# Mutating a nanobody against a NIPSNAP domain-containing protein

The target was a NIPSNAP domain-containing protein from Pseudomonadota.

Target sequence: MIIEQRTYTVKPGAVPAYLDFYMREAMEVQKRHLPNMIGYFSTEFGTLNQIIHMWGYADLDERARCRAELYADPAWQTAVKKLLEMIEVMESKILVPAPFSPIQ

Starting nanobody, numbered sequentially along the chain: QVQLQESGGGLVQPGGSLRLSCAASGTILALHANGWYRQAPGKERELVASINEDDYKVYAESVEGRFTISRDNVKNTLYLQMNSLKPEDTAMYYCRDMSQPSWGQGTQVTVSS

Computed backbone of the complex, before any changes:
């Protein structure tokens, strides 16, 4: 399994609004197309105003297929416009589990 | 360090077209989400169009169907094709590598009424 970690820096003070909008308008449509939400977090200490979320895929080909499906969904296109209005910085990393990781 | 050089702005009549360019160095645009933003006098900067690392594009409603974002990965350059321009599109336009907080100097687009 590979894991995509996405890290967003949102506008100062926007974490509660981001999470509320995501839960109400975006989460179900995203989970309909992406197979495995590992976790969805915000920062408590350190670099503030960050949302960190992780998704598991079998490989990069599955990631590409799932994300193509997601962006073809009109409900996602509507939701992602609103999320992008709150996001200032977006980063993504593809992670490979170490042999001793409890997530494989 | 990331450097972004916007160009291609200018004065145009309503209904006209412009193509904005953004040459980037110090980053590889194809590895990140990128965007075009604009700021009209007295208004906040707003996202106009974005293209992510998977080439999926998102547009503001005010420009959808008229503007097209694209990226040339060989030249490491982001583009915004603007058709059917309106006076309301008058603004300073900025490109951005959305993995970075930095801004370029922008390029002015003026649509005469």
């Amino acid at each position: 399994m590979i894991i995509e970690q996405r890290t967003y820096t949102v506008k100062p003070g926007a974490v509660p609004a981001y999470l509320d909008f995501y839960m109400r308008e975006a989460m179900e449509v995203q989970k309909r197309h992406l197979p495995n939400m590992i976790g969805y977090f915000s920062t408590e200490f350190g670099t503030l105003n960050q949302i960190i979320h992780m998704w598991g895929y079998a490989d990069l080909d599955e990631r590409a297929r799932c994300r193509a499906e997601l962006y073809a969904d009109p409900a996602w296109q509507t939701a992602v416009k609103k999320l992008l209005e709150m996001i200032e910085v977006m980063e993504s990393k593809i992670l490979v589990p170490a042999p001793f990781s409890p997530i494989q | 360090q990331v450097q972004l050089q916007e160009s291609g702005g200018g004065l145009v009549q309503p209904g006209g077209s412009l193509r904005l360019s953004c040459a980037a160095s110090g980053t590889i645009l194809a590895l990140h989400a990128n965007g075009w933003y604009r700021q009209a006098p007295g208004k906040e900067r707003e996202l106009v169009a974005s293209i992510n690392e998977d080439d999926y594009k998102v547009y503001a409603e005010s420009v959808e169907g008229r503007f097209t974002i694209s990226r040339d990965n060989v030249k490491n350059t982001l583009y915004l094709q603007m058709n059917s321009l309106k006076p309301e599109d008058t603004a300073m336009y900025y490109c951005r590598d959305m993995s970075q907080p930095s801004w370029g100097q922008g390029t002015q687009v003026t649509v005469s009424s």

All structures and binding outcomes here are computational predictions, and none comes from an assay.

## R96->N

Binding was evaluated for R96->N in CDR3, which was predicted to hurt it severely. R96 had donated a hydrogen bond to the backbone of target strand residue E88, and with asparagine the complex could not be modeled reliably. The shorter side chain probably could not reach that far. The starting design remained the current lead.

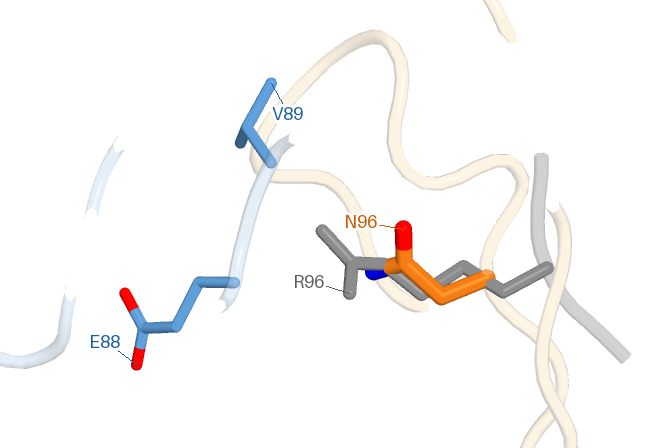
R96->N beside target E88 and V89, with the old side chain gray, the new one orange and target residues blue. Only one of the repeated predictions is pictured each time, with dashes for its possible hydrogen bonds; the description keeps to bonds found in a majority of the models.

## P101->R

The modeled complex suggested that P101->R in CDR3 left binding about the same. Proline had only grazed target V89, whereas arginine rested against it and formed a salt bridge with target E88. The cost of ordering a flexible, well-hydrated side chain may have offset these contacts, and proline was retained.

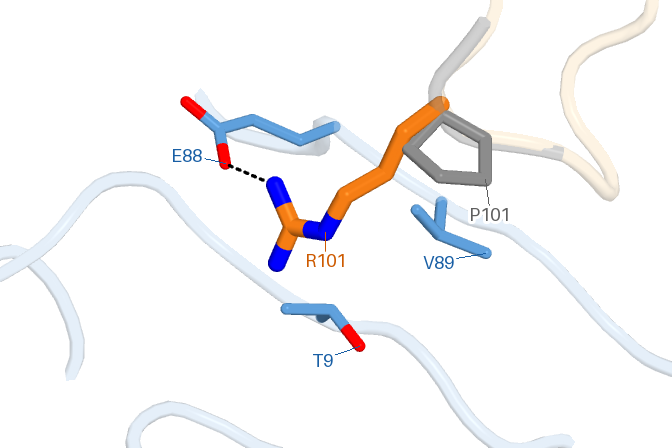
P101->R with target T9, E88 and V89.

## S50->T and Y56->F

The variant carrying S50->T and Y56->F in CDR2 was predicted to engage the target more strongly than the current lead. Threonine, with its extra methyl group, packed against target helix residue L84, which serine had scarcely reached. Phenylalanine lacked tyrosine's hydroxyl but kept its contacts with target R67, A68 and Y71. Both mutations made the surface less polar, which may have suited these helices, although neither was tested alone. The pair was carried forward.

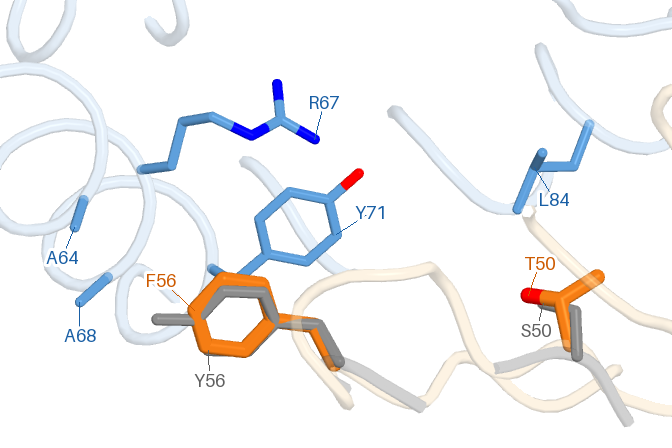
S50->T and Y56->F with target A64, R67, A68, Y71 and L84.

## F56->W

On evaluation, F56->W was predicted to hurt binding. Tryptophan still lay against target A68 and Y71 but lost the contact with R67, suggesting that its larger ring fitted the helix less well. It was not kept.

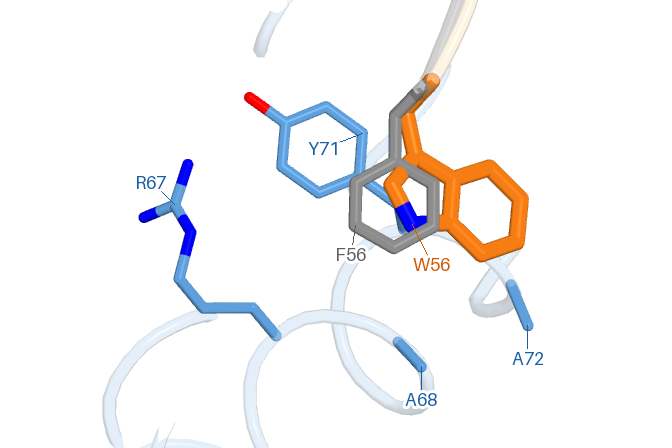
F56->W with target R67, A68, Y71 and A72.

## L31->E

Modeling suggested that L31->E in CDR1 tightened binding relative to the current lead. Neither residue made a persistent contact with the target, and elsewhere binder E53 lost its salt bridge to target R63, so the contacts did not explain the gain. The mutation joined T50 and F56 in the current lead.

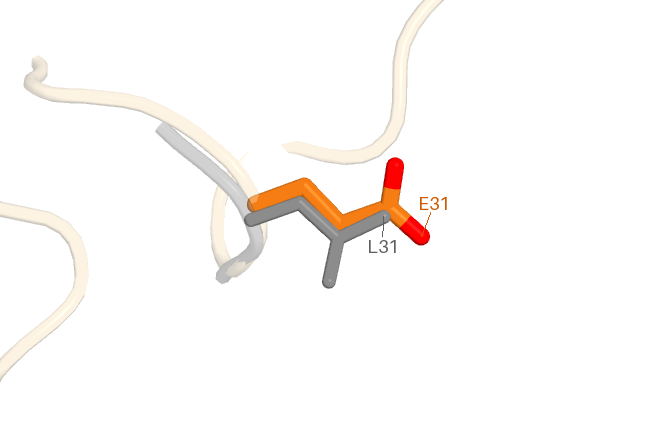
L31->E, with no target residue near enough to be drawn.

## V58->H

The V58->H variant was predicted to bind far more weakly than the current lead. This CDR2 valine had nestled among target helix residues Y71, V80, K81 and L84, and histidine gave no dependable model of the complex. A larger, polar ring was probably ill suited to this mostly nonpolar patch, and valine stayed.

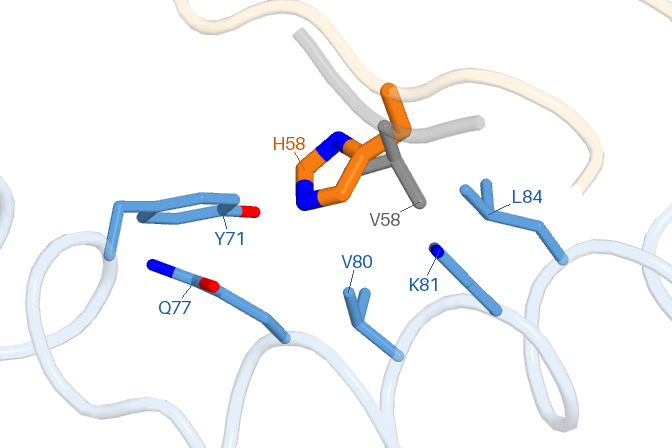
V58->H with target Y71, Q77, V80, K81 and L84.

## N52->H

Evaluation of N52->H in CDR2 showed a loss of predicted binding. Asparagine had lightly brushed target R67 and Y71, while histidine settled against target L84 and M90. Meanwhile, binder T50 lost its packing with target L84, and binder D54 its salt bridge to target R63. The ring may have displaced more useful interactions, and the variant was dropped.

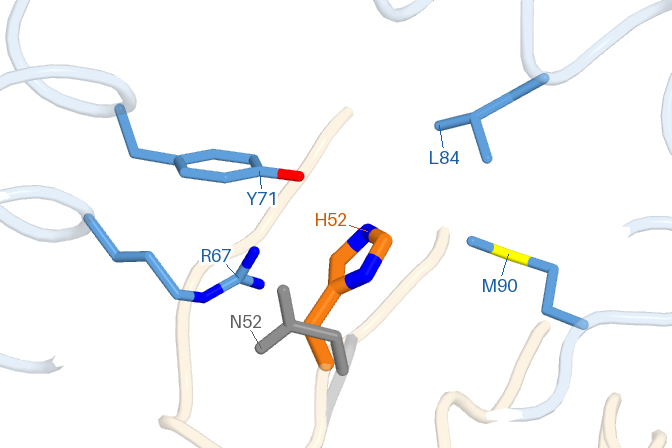
N52->H with target R67, Y71, L84 and M90.

## V58->T

The modeled complex indicated that V58->T loosened binding. Threonine kept the contact with target L84 but lost those with Y71, V80 and K81, and a restored salt bridge between binder E53 and target R63 did not compensate. Because threonine resembles valine in shape, the likely problem was a hydroxyl where a methyl had been. The current lead was unchanged.

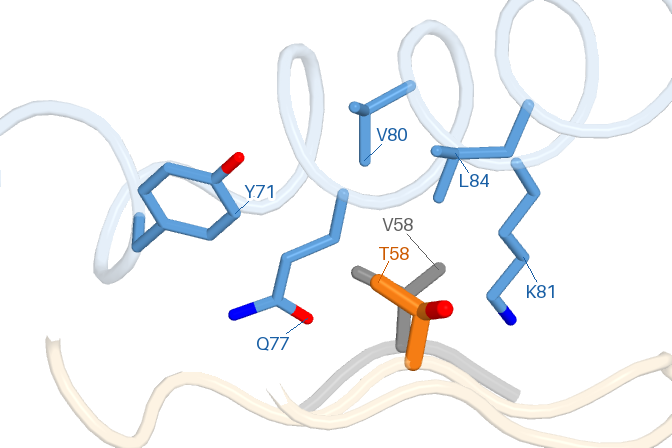
V58->T with target Y71, Q77, V80, K81 and L84.

## E53->Y

The E53->Y variant was computed to engage the target much less strongly than the current lead. This CDR2 glutamate had formed a salt bridge with target R6, despite lying near the negative charge of target E4. Tyrosine instead made hydrogen bonds to target E4 and R63. Lost charge pairing and added bulk may together have been costly in this polar region, and the mutation was discarded.

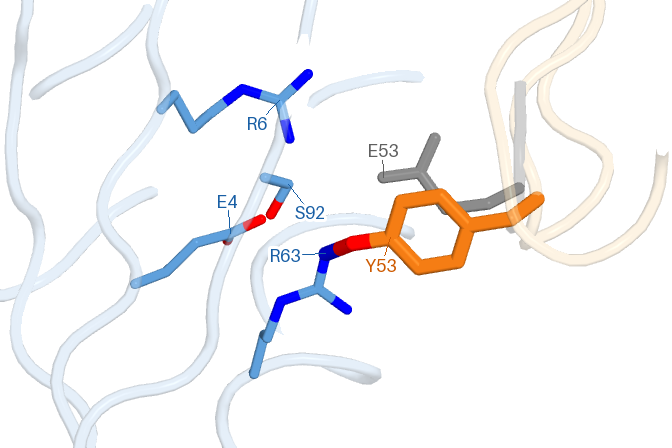
E53->Y with target E4, R6, R63 and S92.

## M98->I and S99->G

Binding was evaluated for M98->I with S99->G in CDR3, and the pair was predicted to weaken it. Isoleucine preserved methionine's packing and backbone hydrogen bond with target M90 and added contact with V89. Glycine lost serine's marginal contact with target E91. Branching at position 98 or greater flexibility at 99 could have been responsible, but their effects could not be separated. Neither was kept.

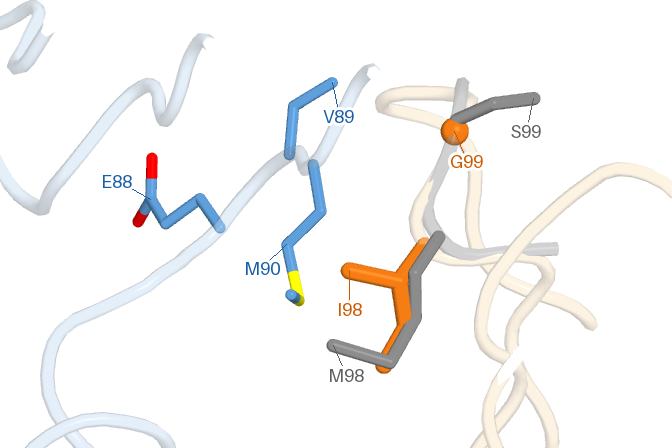
M98->I and S99->G with target E88, V89 and M90.

## N52->V and S99->V

The model suggested that N52->V with S99->V made little difference to binding. Like the residues they replaced, V52 only skimmed target R67 and Y71, and V99 target V89, M90 and E91. Binder E53 gained salt bridges to target R63 and R67 without evident benefit. The valines probably buried little additional surface, and the current lead stood.

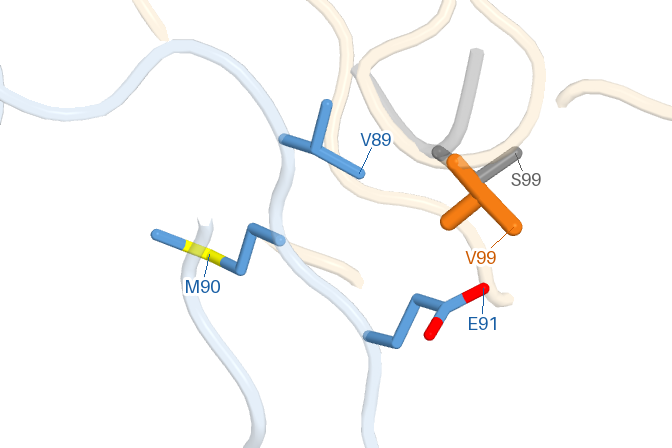
S99->V with target V89, M90 and E91.

## Y59->N

The Y59->N variant was predicted to bind about as strongly as the current lead. A backbone hydrogen bond from this CDR2 position to target K81 gave way to a glancing contact, suggesting that it had contributed little. Tyrosine was retained.

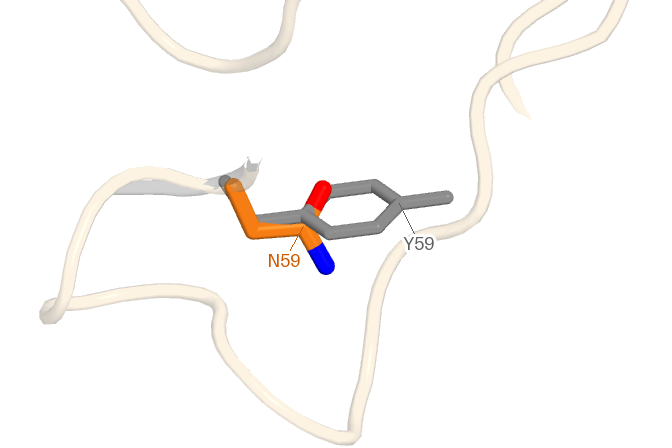
Y59->N, with no target residue close enough to appear.

## A33->Q and N52->I

Evaluated together, A33->Q and N52->I sharply reduced predicted binding. Faint contacts became closer ones, with Q33 in CDR1 against target M90 and I52 against target Y71. However, binder T50 lost its packing with target L84, and binder E53 left target E4 and R6 to pair with R63 and R67. The added bulk may have shifted the interface, although neither mutation could be blamed alone. Both were dropped.

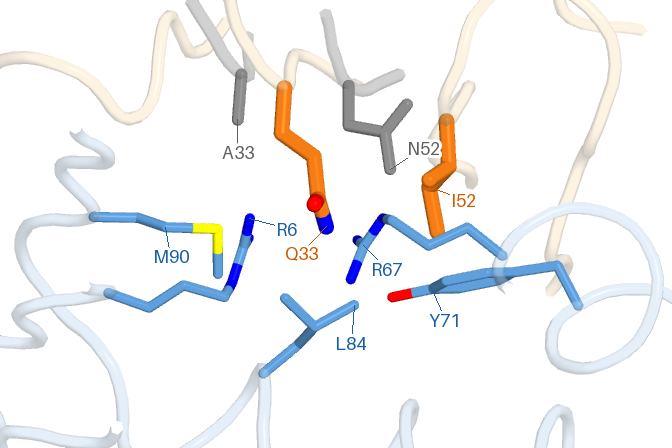
A33->Q and N52->I with target R6, R67, Y71, L84 and M90.

## A33->H

The modeled complex pointed to looser binding for A33->H. Histidine pressed against target M90, which alanine had hardly reached, so the contacts offered no clear explanation. Together with the glutamine variant, this hinted that the position had little spare room. Alanine stayed.

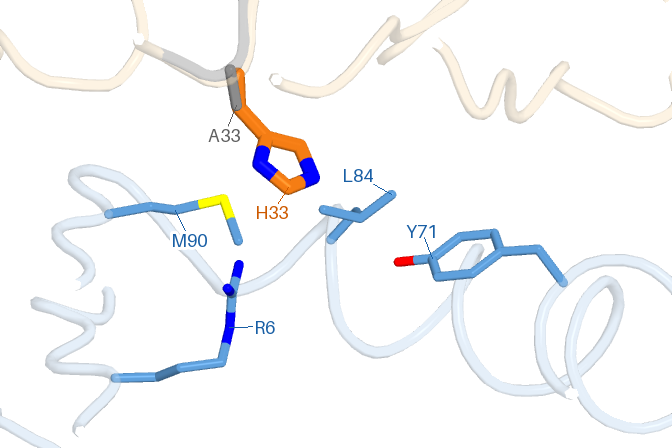
A33->H with target R6, Y71, L84 and M90.

## E53->I and V58->I

The variant combining E53->I and V58->I was expected to bind about as well as the current lead. I53 lost both the salt bridge to target R6 and the repulsion from target E4, and only brushed R63. I58 kept valine's contacts and also reached target Q77. Gains may have balanced losses, so the R6 bridge appeared dispensable in this combination. The pair was not adopted.

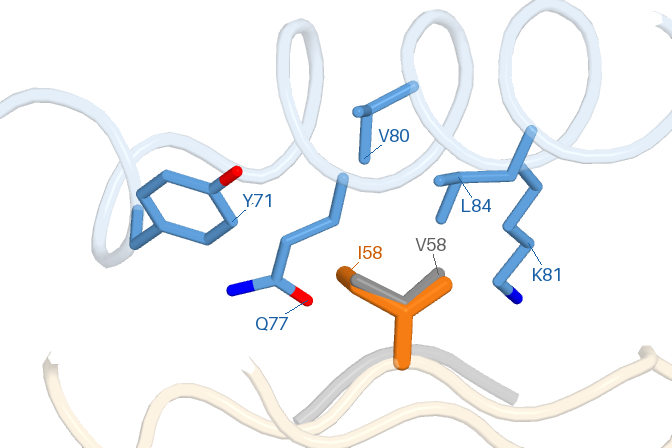
V58->I with target Y71, Q77, V80, K81 and L84.

## F56->L

Binding was evaluated for F56->L, which was predicted to help it. Leucine maintained the packing against target R67, A68 and Y71, and binder E53 regained its salt bridge to target R63. Given the loss with tryptophan, a smaller nonpolar side chain may have let CDR2 sit more comfortably on the helix. This variant became the current lead.

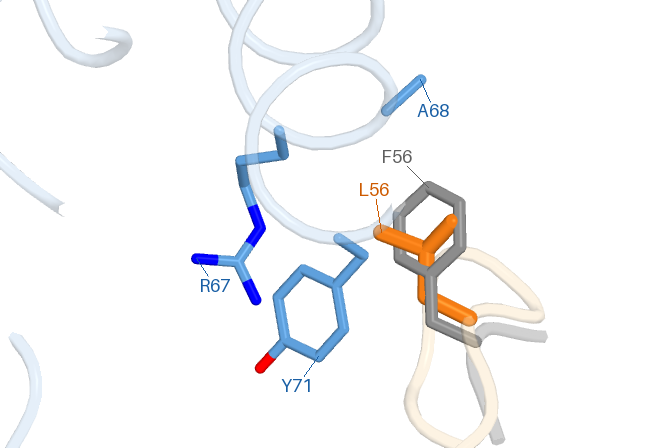
F56->L with target R67, A68 and Y71.

## L31->E, S50->T and Y56->L together

The best design overall carried L31->E, S50->T and Y56->L, and its predicted binding was far better than that of the starting nanobody.

Final sequence: QVQLQESGGGLVQPGGSLRLSCAASGTILAEHANGWYRQAPGKERELVATINEDDLKVYAESVEGRFTISRDNVKNTLYLQMNSLKPEDTAMYYCRDMSQPSWGQGTQVTVSS

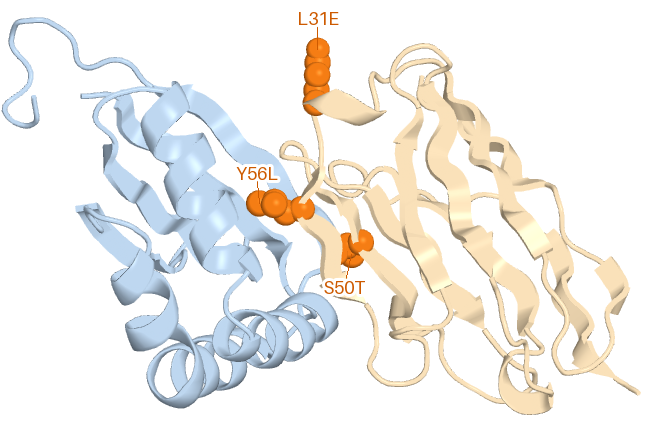
The final complex, with the target pale blue, the binder pale orange and the side chains changed by L31->E, S50->T and Y56->L as orange spheres.

The predictions favored compact nonpolar groups against the target's helices: binder L56 on R67, A68 and Y71, binder V58 among Y71, V80, K81 and L84, and binder L47 and T50 on L84. Acidic binder residues complemented the target's positive charges, with E53 pairing with R6 and R63, D54 with R63 and R67, and framework E64 with K81. Hydrogen bonds linked the backbone of binder K57 to target Q77, and binder R96 and M98 to the target strand backbone at E88 and M90. Glutamate was also favored at binder position 31, for reasons the contacts did not reveal.

On the binder, the predictions argued against asparagine at 96, polar residues at 58, tryptophan at 56, tyrosine at 53, and bulky replacements such as histidine at 33 or 52. They favored a close fit over extra contacts, which often brought no gain.